A minibinder for a fibronectin type-III domain, one variant at a time

A loop tyrosine stands out in this site, its broad ring offering a surface for a binder's nonpolar side chains. It belongs to a fibronectin type-III domain-containing protein from Bacillaceae, here the target of a 78-residue minibinder. Every structure and outcome below is a computer model's judgment, with nothing measured at the bench.

The target sequence: MASSVTDTTLSLTWDAVTYEAGIANYEVFRDGVSVGTSATNSFDESGLTADTEYVYQVKAIGSDGKESTLSAELSVTTASAV

The starting binder: SRKRVPFDAEVSYTDSDGRRRTARFRITAEGDPDDPDTLTFTAIPLDDDDDDDDFQALGALIGDPEIRRQAIEALAAS

Co-folded model of the target and the binder:
Amino acid sequence: MASSVTDTTLSLTWDAVTYEAGIANYEVFRDGVSVGTSATNSFDESGLTADTEYVYQVKAIGSDGKESTLSAELSVTTASAV
Amino acid sequence: SRKRVPFDAEVSYTDSDGRRRTARFRITAEGDPDDPDTLTFTAIPLDDDDDDDDFQALGALIGDPEIRRQAIEALAAS
């Protein structure tokens, strides 16, 4: 889910999931390209282009190094510049 | 108010070979059904698959609007 969307920033959040083997962190993908990881269920983006659609996906990275499949795609469009 | 309920769910995903698969989980949803932002999930695999397959399927749980909808319905009915 996307929130706090501006012309150049946005915040992503997703539901916190507990799995028995443990989740160490999440890897965030923008338009199919990894843009970073997060140890929590949120990720902040900055420096984006106004009025532009970005597609985000997340994968879970287990404490043992396993990786999940990518989540469903989330399309987010930044706001128009003022 | 905050509640905790278990329910079983099935998710579909594309595995590393490009095949469509499903996985079943027992999900314990916890939160206030009137405030979905409070929801958390604990997932336990129901299938007798190896751990790699179960972890792959976990990605389908993250952000799935149907799982979120089922959790809210279960909490409201509890």
């Amino acid at each position: 889910m996307a929130s706090s969307v501006t012309d150049t920033t946005l915040s992503l959040t997703w539901d916190a999931v507990t799995y028995e083997a443990g989740i160490a962190n999440y890897e965030v993908f923008r338009d199919g390209v990894s843009v970073g990881t997060s140890a929590t269920n949120s990720f902040d983006e900055s420096g984006l282009t106004a009025d532009t659609e970005y597609v985000y996906q997340v994968k879970a990275i287990g404490s043992d190094g396993k990786e999940s499949t990518l989540s469903a795609e989330l399309s987010v469009t930044t706001a128009s510049a003022v | 108010s905050r509640k905790r309920v278990p329910f079983d769910a099935e998710v579909s995903y594309t595995d590393s070979d490009g095949r469509r698969r499903t996985a079943r989980f027992r999900i314990t949803a916890e939160g206030d059904p009137d405030d979905p932002d409070t929801l958390t999930f604990t997932a336990i695999p129901l299938d007798d698959d190896d751990d790699d397959d179960d972890f792959q399927a976990l990605g389908a749980l993250i952000g799935d609007p149907e799982i979120r909808r089922q959790a809210i319905e279960a909490l409201a009915a509890s």

The binder's third strand runs along the target from Asp15 to that tyrosine, Tyr19, while its first helix lies between Tyr19 and the target loop containing Lys66 and Thr69. A script picks the mutations and applies them to the best design so far, called the template. Mutated residues are always the binder's, and the partners they touch are the target's.

Suppose someone swaps in p.Asp34Asn/p.Ala43Pro/p.Arg68Glu. Asp34 has no steady partner, Ala43 shares a backbone hydrogen bond with Thr18, and Arg68 forms a salt bridge with Asp15. Would that be an upgrade for binding? Yes, a predicted upgrade, and it becomes the template. Proline, lacking an amide hydrogen, gives up the backbone bond and rests against Val17, while Glu68 brings a like charge near Asp15. Proline's packing and rigidity may outweigh those costs, but no mutation is tested alone.

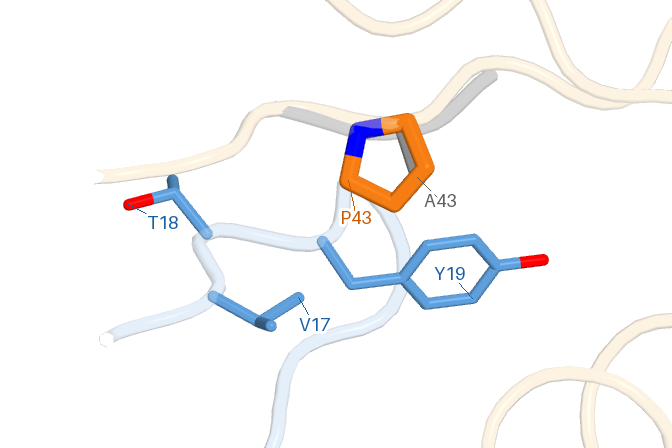
The p.Ala43Pro site, with the old side chain gray, the new one orange, and target Val17, Thr18 and Tyr19 blue. Throughout, dashed lines are the polar contacts of just the one model drawn; the text counts only contacts that most of the models share.

Does p.Phe41His/p.Phe55Gln/p.Glu68Asn tend to improve or spoil binding? Phe41 touches Asp15 and pairs with the backbone of Ala16 and Thr18, and Glu68 sits near Asp15. Phe55 nestles among target Tyr19, Ile23, Ala60 to Gly62, and Lys66 to Ser68. The change is predicted to spoil binding badly, leaving no reliable placement for the binder. Putting a polar amide in the ring's pocket is a likely cause.

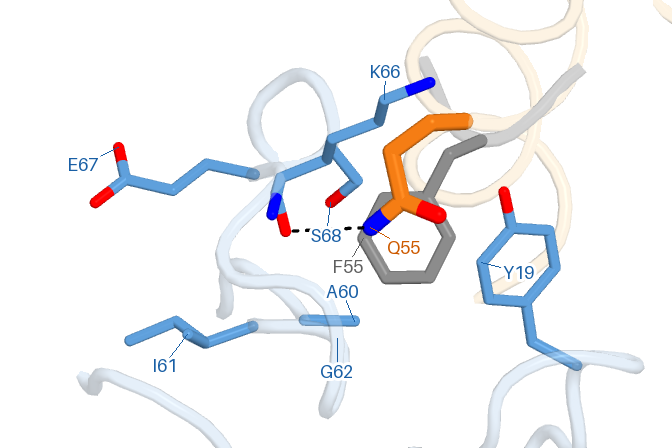
The p.Phe55Gln site among target residues including Tyr19, Ala60 and Lys66.

Is p.Ser16Arg/p.Phe41Met predicted to strengthen or weaken binding? Ser16 makes no lasting contact, and Phe41 lies against Asp15. The pair is predicted to strengthen it and joins the template. Arg16 hydrogen-bonds to the backbone of Glu67, and Met41 keeps the contacts of Phe41. Binder Glu68 now touches Asp15, while binder Asp52 loses its salt bridge to Lys66. Either the new bond or methionine's flexibility could be responsible.

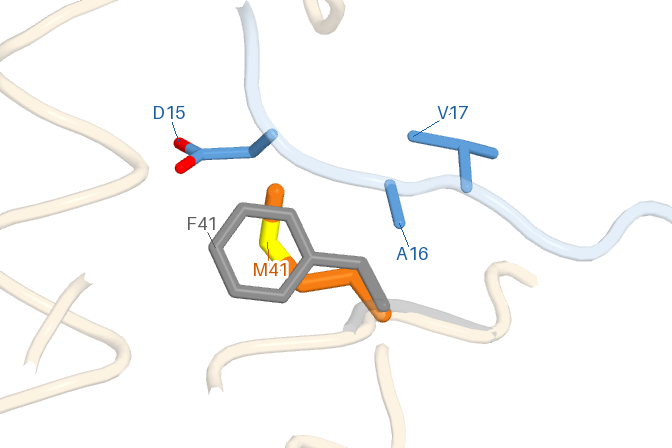
The p.Phe41Met site beside target Asp15, Ala16 and Val17.

Take p.Tyr13Met/p.Met41Glu/p.Asp51Glu, where Tyr13 grazes Thr69, Met41 leans on Asp15 and Asp51 brushes Lys66. Would that be an upgrade? No, a large predicted downgrade, with no convincing complex. Glutamate at 41 would put negative charge beside target Asp15, where repulsion could disrupt the backbone pairing.

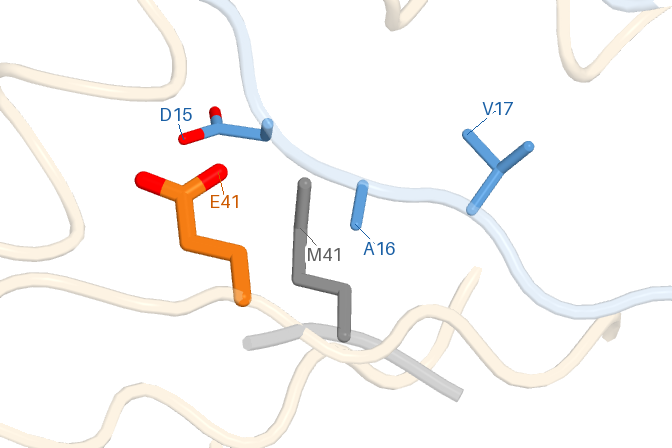
The p.Met41Glu site beside target Asp15, Ala16 and Val17.

In p.Asp37Leu/p.Met41Phe, Asp37 hardly reaches Met1, while Met41 bonds to Ala16 and Thr18. Does the swap improve or spoil binding? It spoils predicted binding considerably. Phe41 keeps the Thr18 bond but rests on Val17, and binder Leu37 and Leu39 take up backbone bonds to Ala16. Binder Thr40 and Pro43 lose their packing. Since earlier templates accommodate Phe41, the rearranged pairing may matter more than the ring itself.

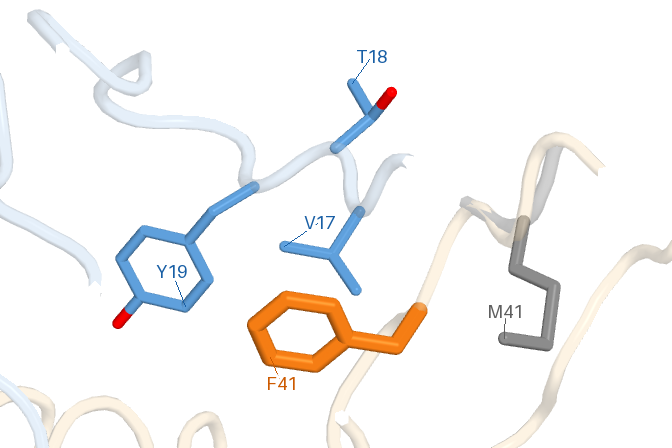
The p.Met41Phe site with target Val17, Thr18 and Tyr19, the old binder laid onto the new pose.

Should p.Phe55Ile/p.Gln56Val strengthen or weaken binding? Phe55 fills the pocket beside Tyr19, and Gln56 hydrogen-bonds to Thr69. The pair is predicted to weaken it greatly. Ile55 misses target Ile23 and Ala60 to Gly62, and Val56 loses the bond to the backbone of Thr69. The binder shifts, and its Met41 unpairs from Ala16 and Thr18. Isoleucine seems too short for this pocket.

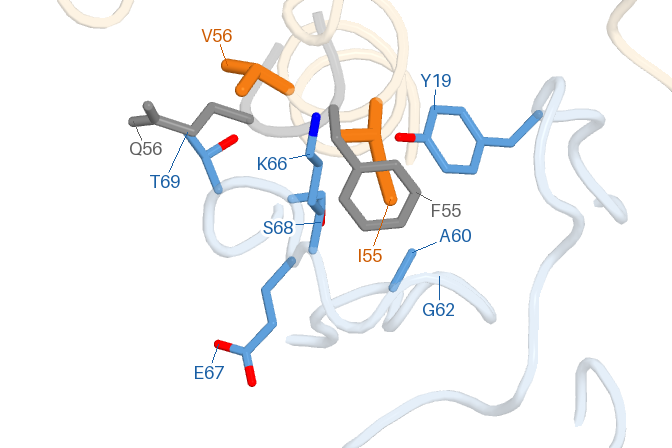
The p.Phe55Ile/p.Gln56Val sites with target residues including Tyr19, Lys66 and Thr69.

Suppose the only mutation is p.Asp64Ser, at a loop position with no steady target contact. Is that an upgrade? Yes, a predicted upgrade, and it is carried forward. Ser64 has no steady partner either, so the contacts do not explain the gain.

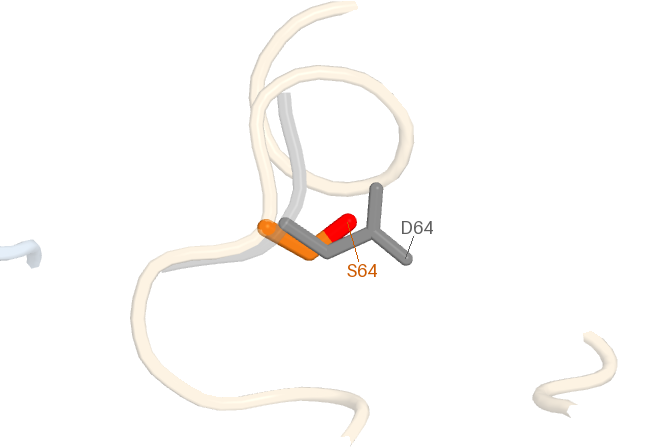
The p.Asp64Ser site, with no target residue close enough to draw.

Does p.Met41Ile/p.Pro43Arg, replacing the residues that sit against Asp15 and Val17, tend to improve or spoil binding? It is expected to spoil it severely, and the binder finds no dependable position. A branched side chain at 41 may fit poorly, or charged arginine may be a poor partner for nonpolar target Val17.

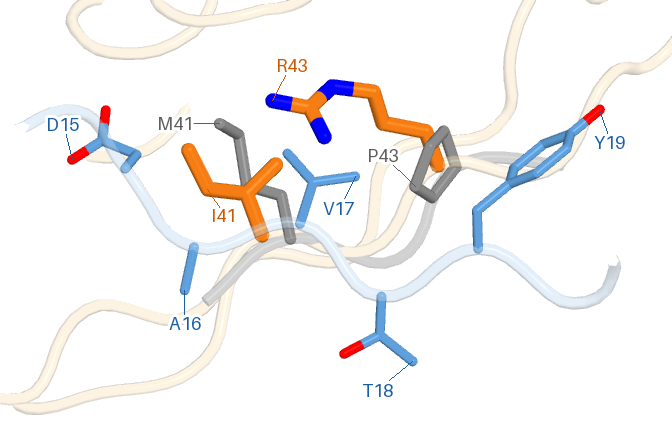
The p.Met41Ile/p.Pro43Arg variant laid onto the earlier design's pose, beside target Asp15 to Tyr19.

With p.Arg16Lys/p.Leu58Ile/p.Leu61Gln, the contacts in question are Arg16's bond to Glu67, Leu58's packing against Tyr19 and Leu61's light touch on Val17. Is binding predicted to strengthen or weaken? To weaken sharply, with no trustworthy structure to inspect. Isoleucine's branching near the backbone may disturb the helix at target Tyr19, though either other mutation could contribute.

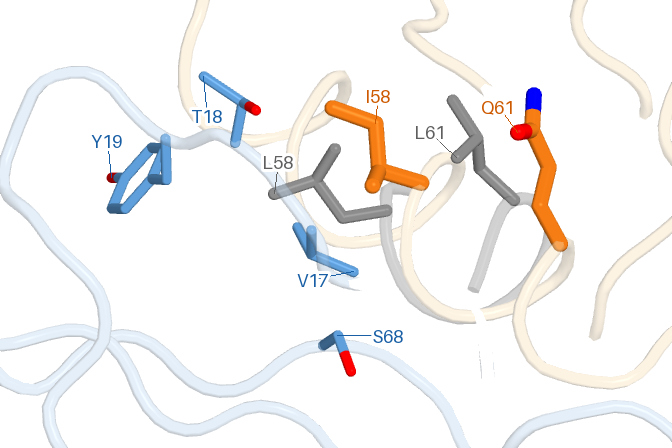
The p.Leu58Ile/p.Leu61Gln sites with target Val17, Thr18, Tyr19 and Ser68.

Imagine p.Gly59Ala/p.Ile62Phe. Gly59 skims the target from Ser68 to Ala72, and Ile62 meets Tyr26. Would larger residues be an upgrade? No, a steep predicted downgrade, without a credible binding arrangement. Added bulk probably crowds a place where the chains run close.

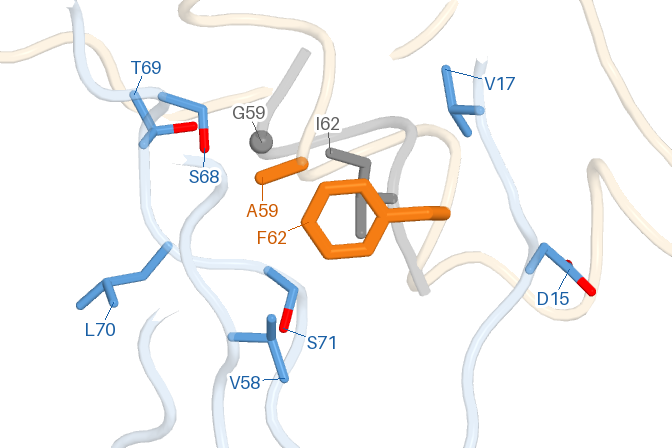
The p.Gly59Ala/p.Ile62Phe sites with target residues including Val17, Val58 and Ser68 to Ser71.

Does p.Asp54Gln/p.Phe55Ile improve or spoil binding, given that Asp54 only grazes Tyr19 and Phe55 occupies the pocket? It spoils modelled binding badly. Gln54 stays peripheral, while Ile55 again falls short of target Ile23 and Ala60 to Gly62. Binder Asp51 gains contact with Tyr19, which apparently cannot make up for an underfilled pocket.

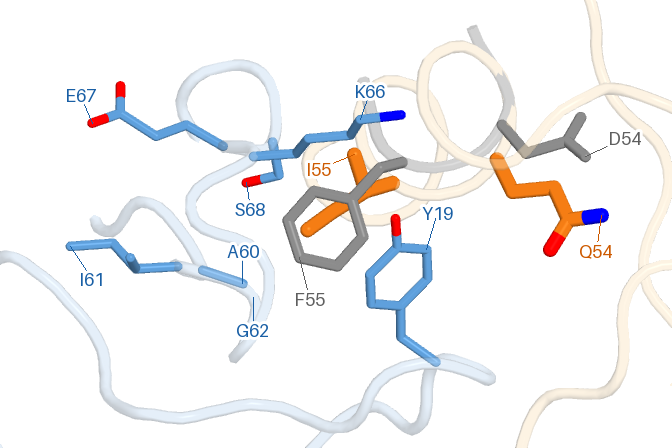
The p.Asp54Gln/p.Phe55Ile sites with target residues including Tyr19, Ala60 and Glu67.

Is p.Thr40Val/p.Phe55Met/p.Glu68Arg predicted to strengthen or weaken binding? Thr40 touches Ala16, Phe55 holds the pocket, and Glu68 lies against Asp15. It is predicted to weaken it substantially. Met55 reaches most of the pocket and Arg68 regains the Asp15 salt bridge, but Val40 lets go of Ala16 and binder Met41 loses its backbone pairing. The salt bridge seems insufficient to offset the other changes.

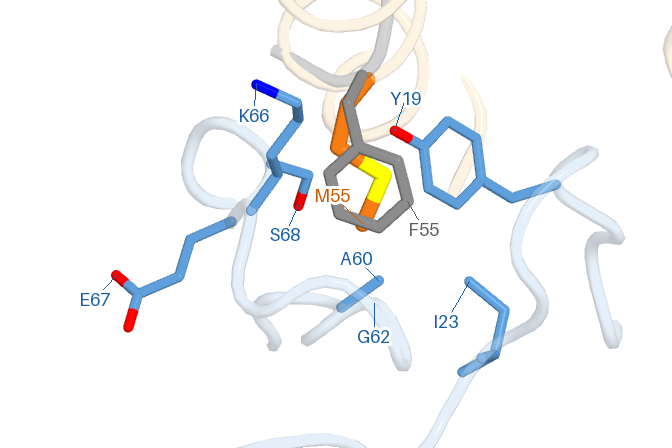
The p.Phe55Met site with target residues including Tyr19, Ile23 and Lys66.

Consider p.Pro43Met/p.Ala60Ser, where Pro43 rests on Val17 and the binder's Ala60 just reaches Thr69. Would it be an upgrade? No, a major predicted downgrade, and the binder's placement becomes uncertain. As with arginine at 43, losing proline's rigidity is a plausible cause, although neither replacement is tested alone.

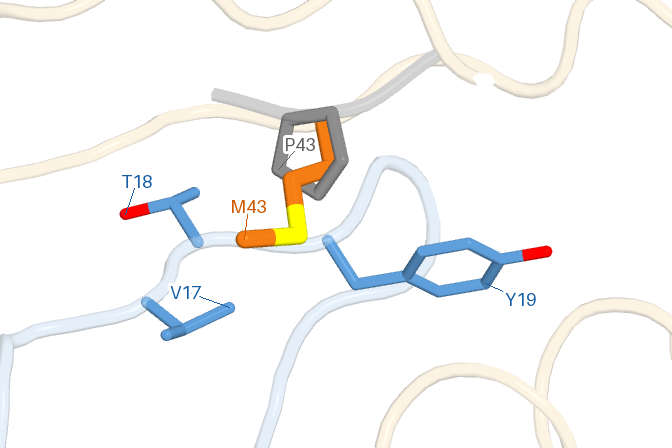
The p.Pro43Met site beside target Val17, Thr18 and Tyr19.

Does p.Thr40Asn/p.Leu58Val, changing the partners of Ala16 and Tyr19, tend to improve or spoil binding? It is computed to spoil it by a wide margin. Yet both contacts survive, and Asn40 adds a hydrogen bond to Thr18. The contacts offer no explanation, though valine, like isoleucine, suits a helix less well than leucine.

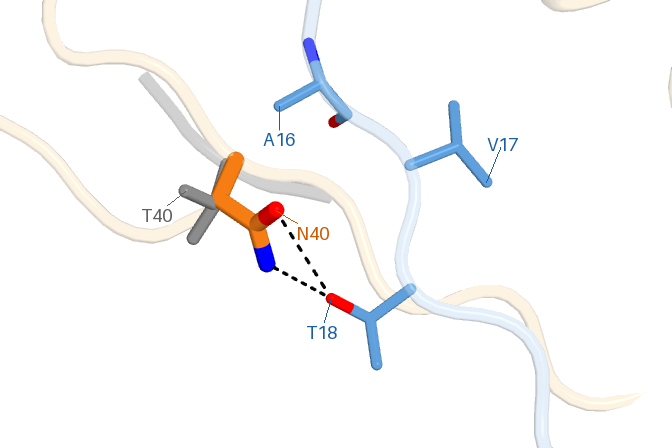
The p.Thr40Asn site beside target Ala16, Val17 and Thr18.

Should p.Thr40Val/p.Phe55Ile strengthen or weaken binding, with Thr40 starting on Ala16 and Phe55 in its pocket? The prediction is much weaker binding. Val40 has no steady partner, Ile55 reaches only part of the pocket, and binder Met41 comes unpaired. Every Ile55 variant loses some of that pairing, which suggests that a filled pocket helps hold the strand in place.

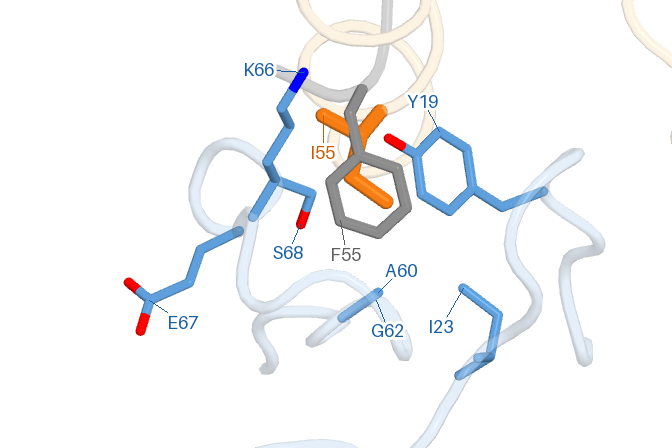
The p.Phe55Ile site with target residues including Tyr19, Ile23 and Ser68.

Suppose p.Gln56Ala/p.Ile62Met goes in, where Gln56 both bonds to and lies against Thr69, and Ile62 touches Tyr26. An upgrade? No, a large predicted downgrade. Met62 spreads across target Trp14, Val17, Tyr26 and Val58 to Ala60, but Ala56 keeps only part of the hold on Thr69. Binder Pro43 and Leu58 also leave Val17 and Tyr19, so the new contacts may come at the cost of more useful ones.

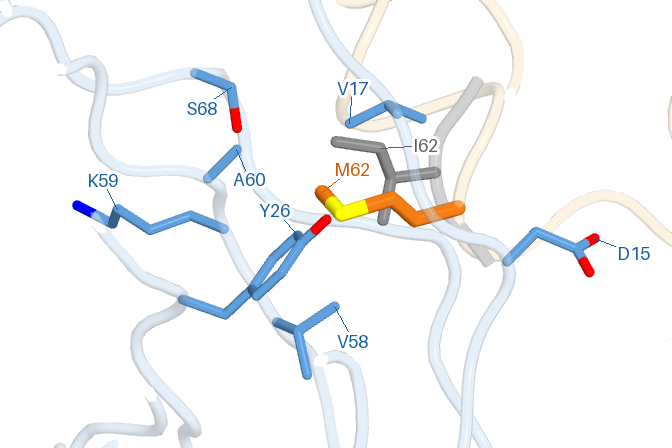
The p.Ile62Met site with target residues including Val17, Tyr26 and Val58.

Does p.Gln56His alone, at that same Thr69 contact, improve or spoil binding? It is predicted to spoil it, though less severely. His56 keeps the packing and the bond between backbones, but the hydrogen bond from its backbone to the Thr69 side chain disappears. The stiffer ring may nudge the local geometry.

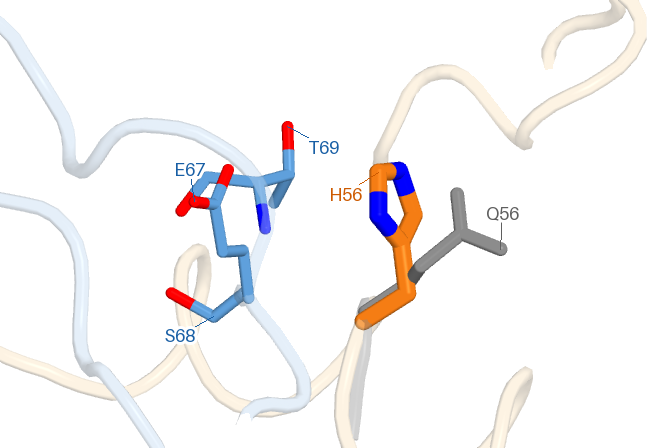
The p.Gln56His site beside target Glu67, Ser68 and Thr69.

Is p.Gly59Ala by itself predicted to strengthen or weaken binding, when the glycine only skims target Ser68 to Ala72? To weaken it drastically, with no reliable complex. An added methyl group is enough, probably because the helix passes too close to that loop to leave room for it.

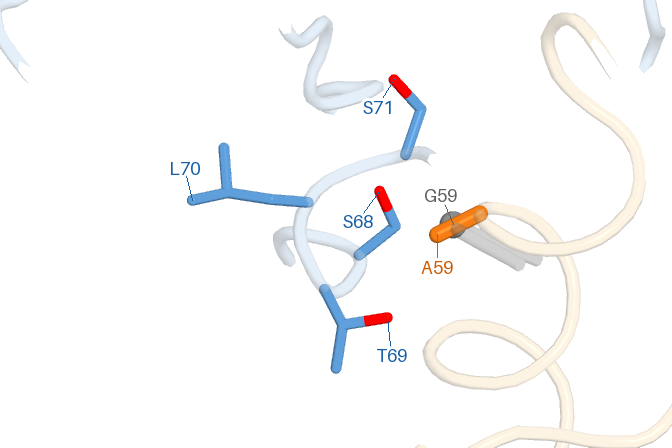
The p.Gly59Ala site beside target Ser68, Thr69, Leu70 and Ser71.

Picture p.Met41Tyr/p.Phe55Met/p.Glu68Arg, with Met41 and Glu68 starting against Asp15 and Phe55 in the pocket. Would that be an upgrade? No, a heavy predicted downgrade. Tyr41 keeps the backbone pairing and hydrogen-bonds to Asp15, and Arg68 restores the salt bridge, but Met55 misses target Ile23 and Gly62. With the pairing intact, the lost ring at 55 is a natural suspect, though the other mutations may share the blame.

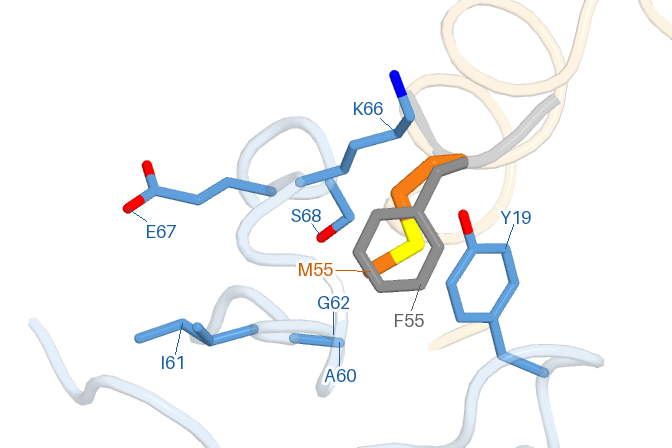
The p.Phe55Met site with target residues including Tyr19, Ile61 and Gly62.

The best design overall carries p.Ser16Arg/p.Asp34Asn/p.Phe41Met/p.Ala43Pro/p.Asp64Ser/p.Arg68Glu. Its interface is modelled with confidence, and it is predicted to bind far better than the starting design.

Its sequence: SRKRVPFDAEVSYTDRDGRRRTARFRITAEGDPNDPDTLTMTPIPLDDDDDDDDFQALGALIGSPEIERQAIEALAAS

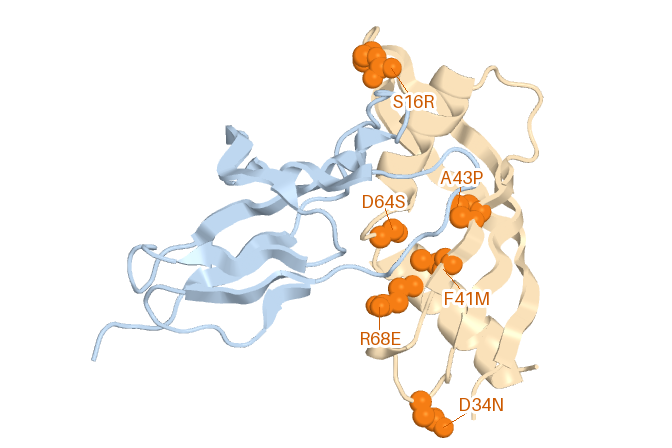
The whole final complex, target pale blue and binder pale orange, with side chains that differ from the start as orange spheres.

For this target, the predictions favor a binder helix with phenylalanine at 55, filling the pocket beside target Tyr19, and glycine at 59, where even alanine appears too large. They also favor glutamine at 56 against target Thr69. Leucine at 58 on Tyr19 and isoleucine at 62 on Tyr26 look worth keeping, though that evidence comes from combined mutations.

Along the binder's strand, the predictions favor backbone pairing from position 41 to target Ala16 and Thr18. The preferred combination has threonine at 40, flexible methionine at 41 and proline at 43 against target Val17. In the binder's loops, it has arginine at 16 reaching target Glu67 and serine at 64. The changes to avoid are those that shrink the side chain at 55, add bulk at 59, put negative charge at 41 or disturb the strand pairing, even when they bring a new salt bridge or hydrogen bond.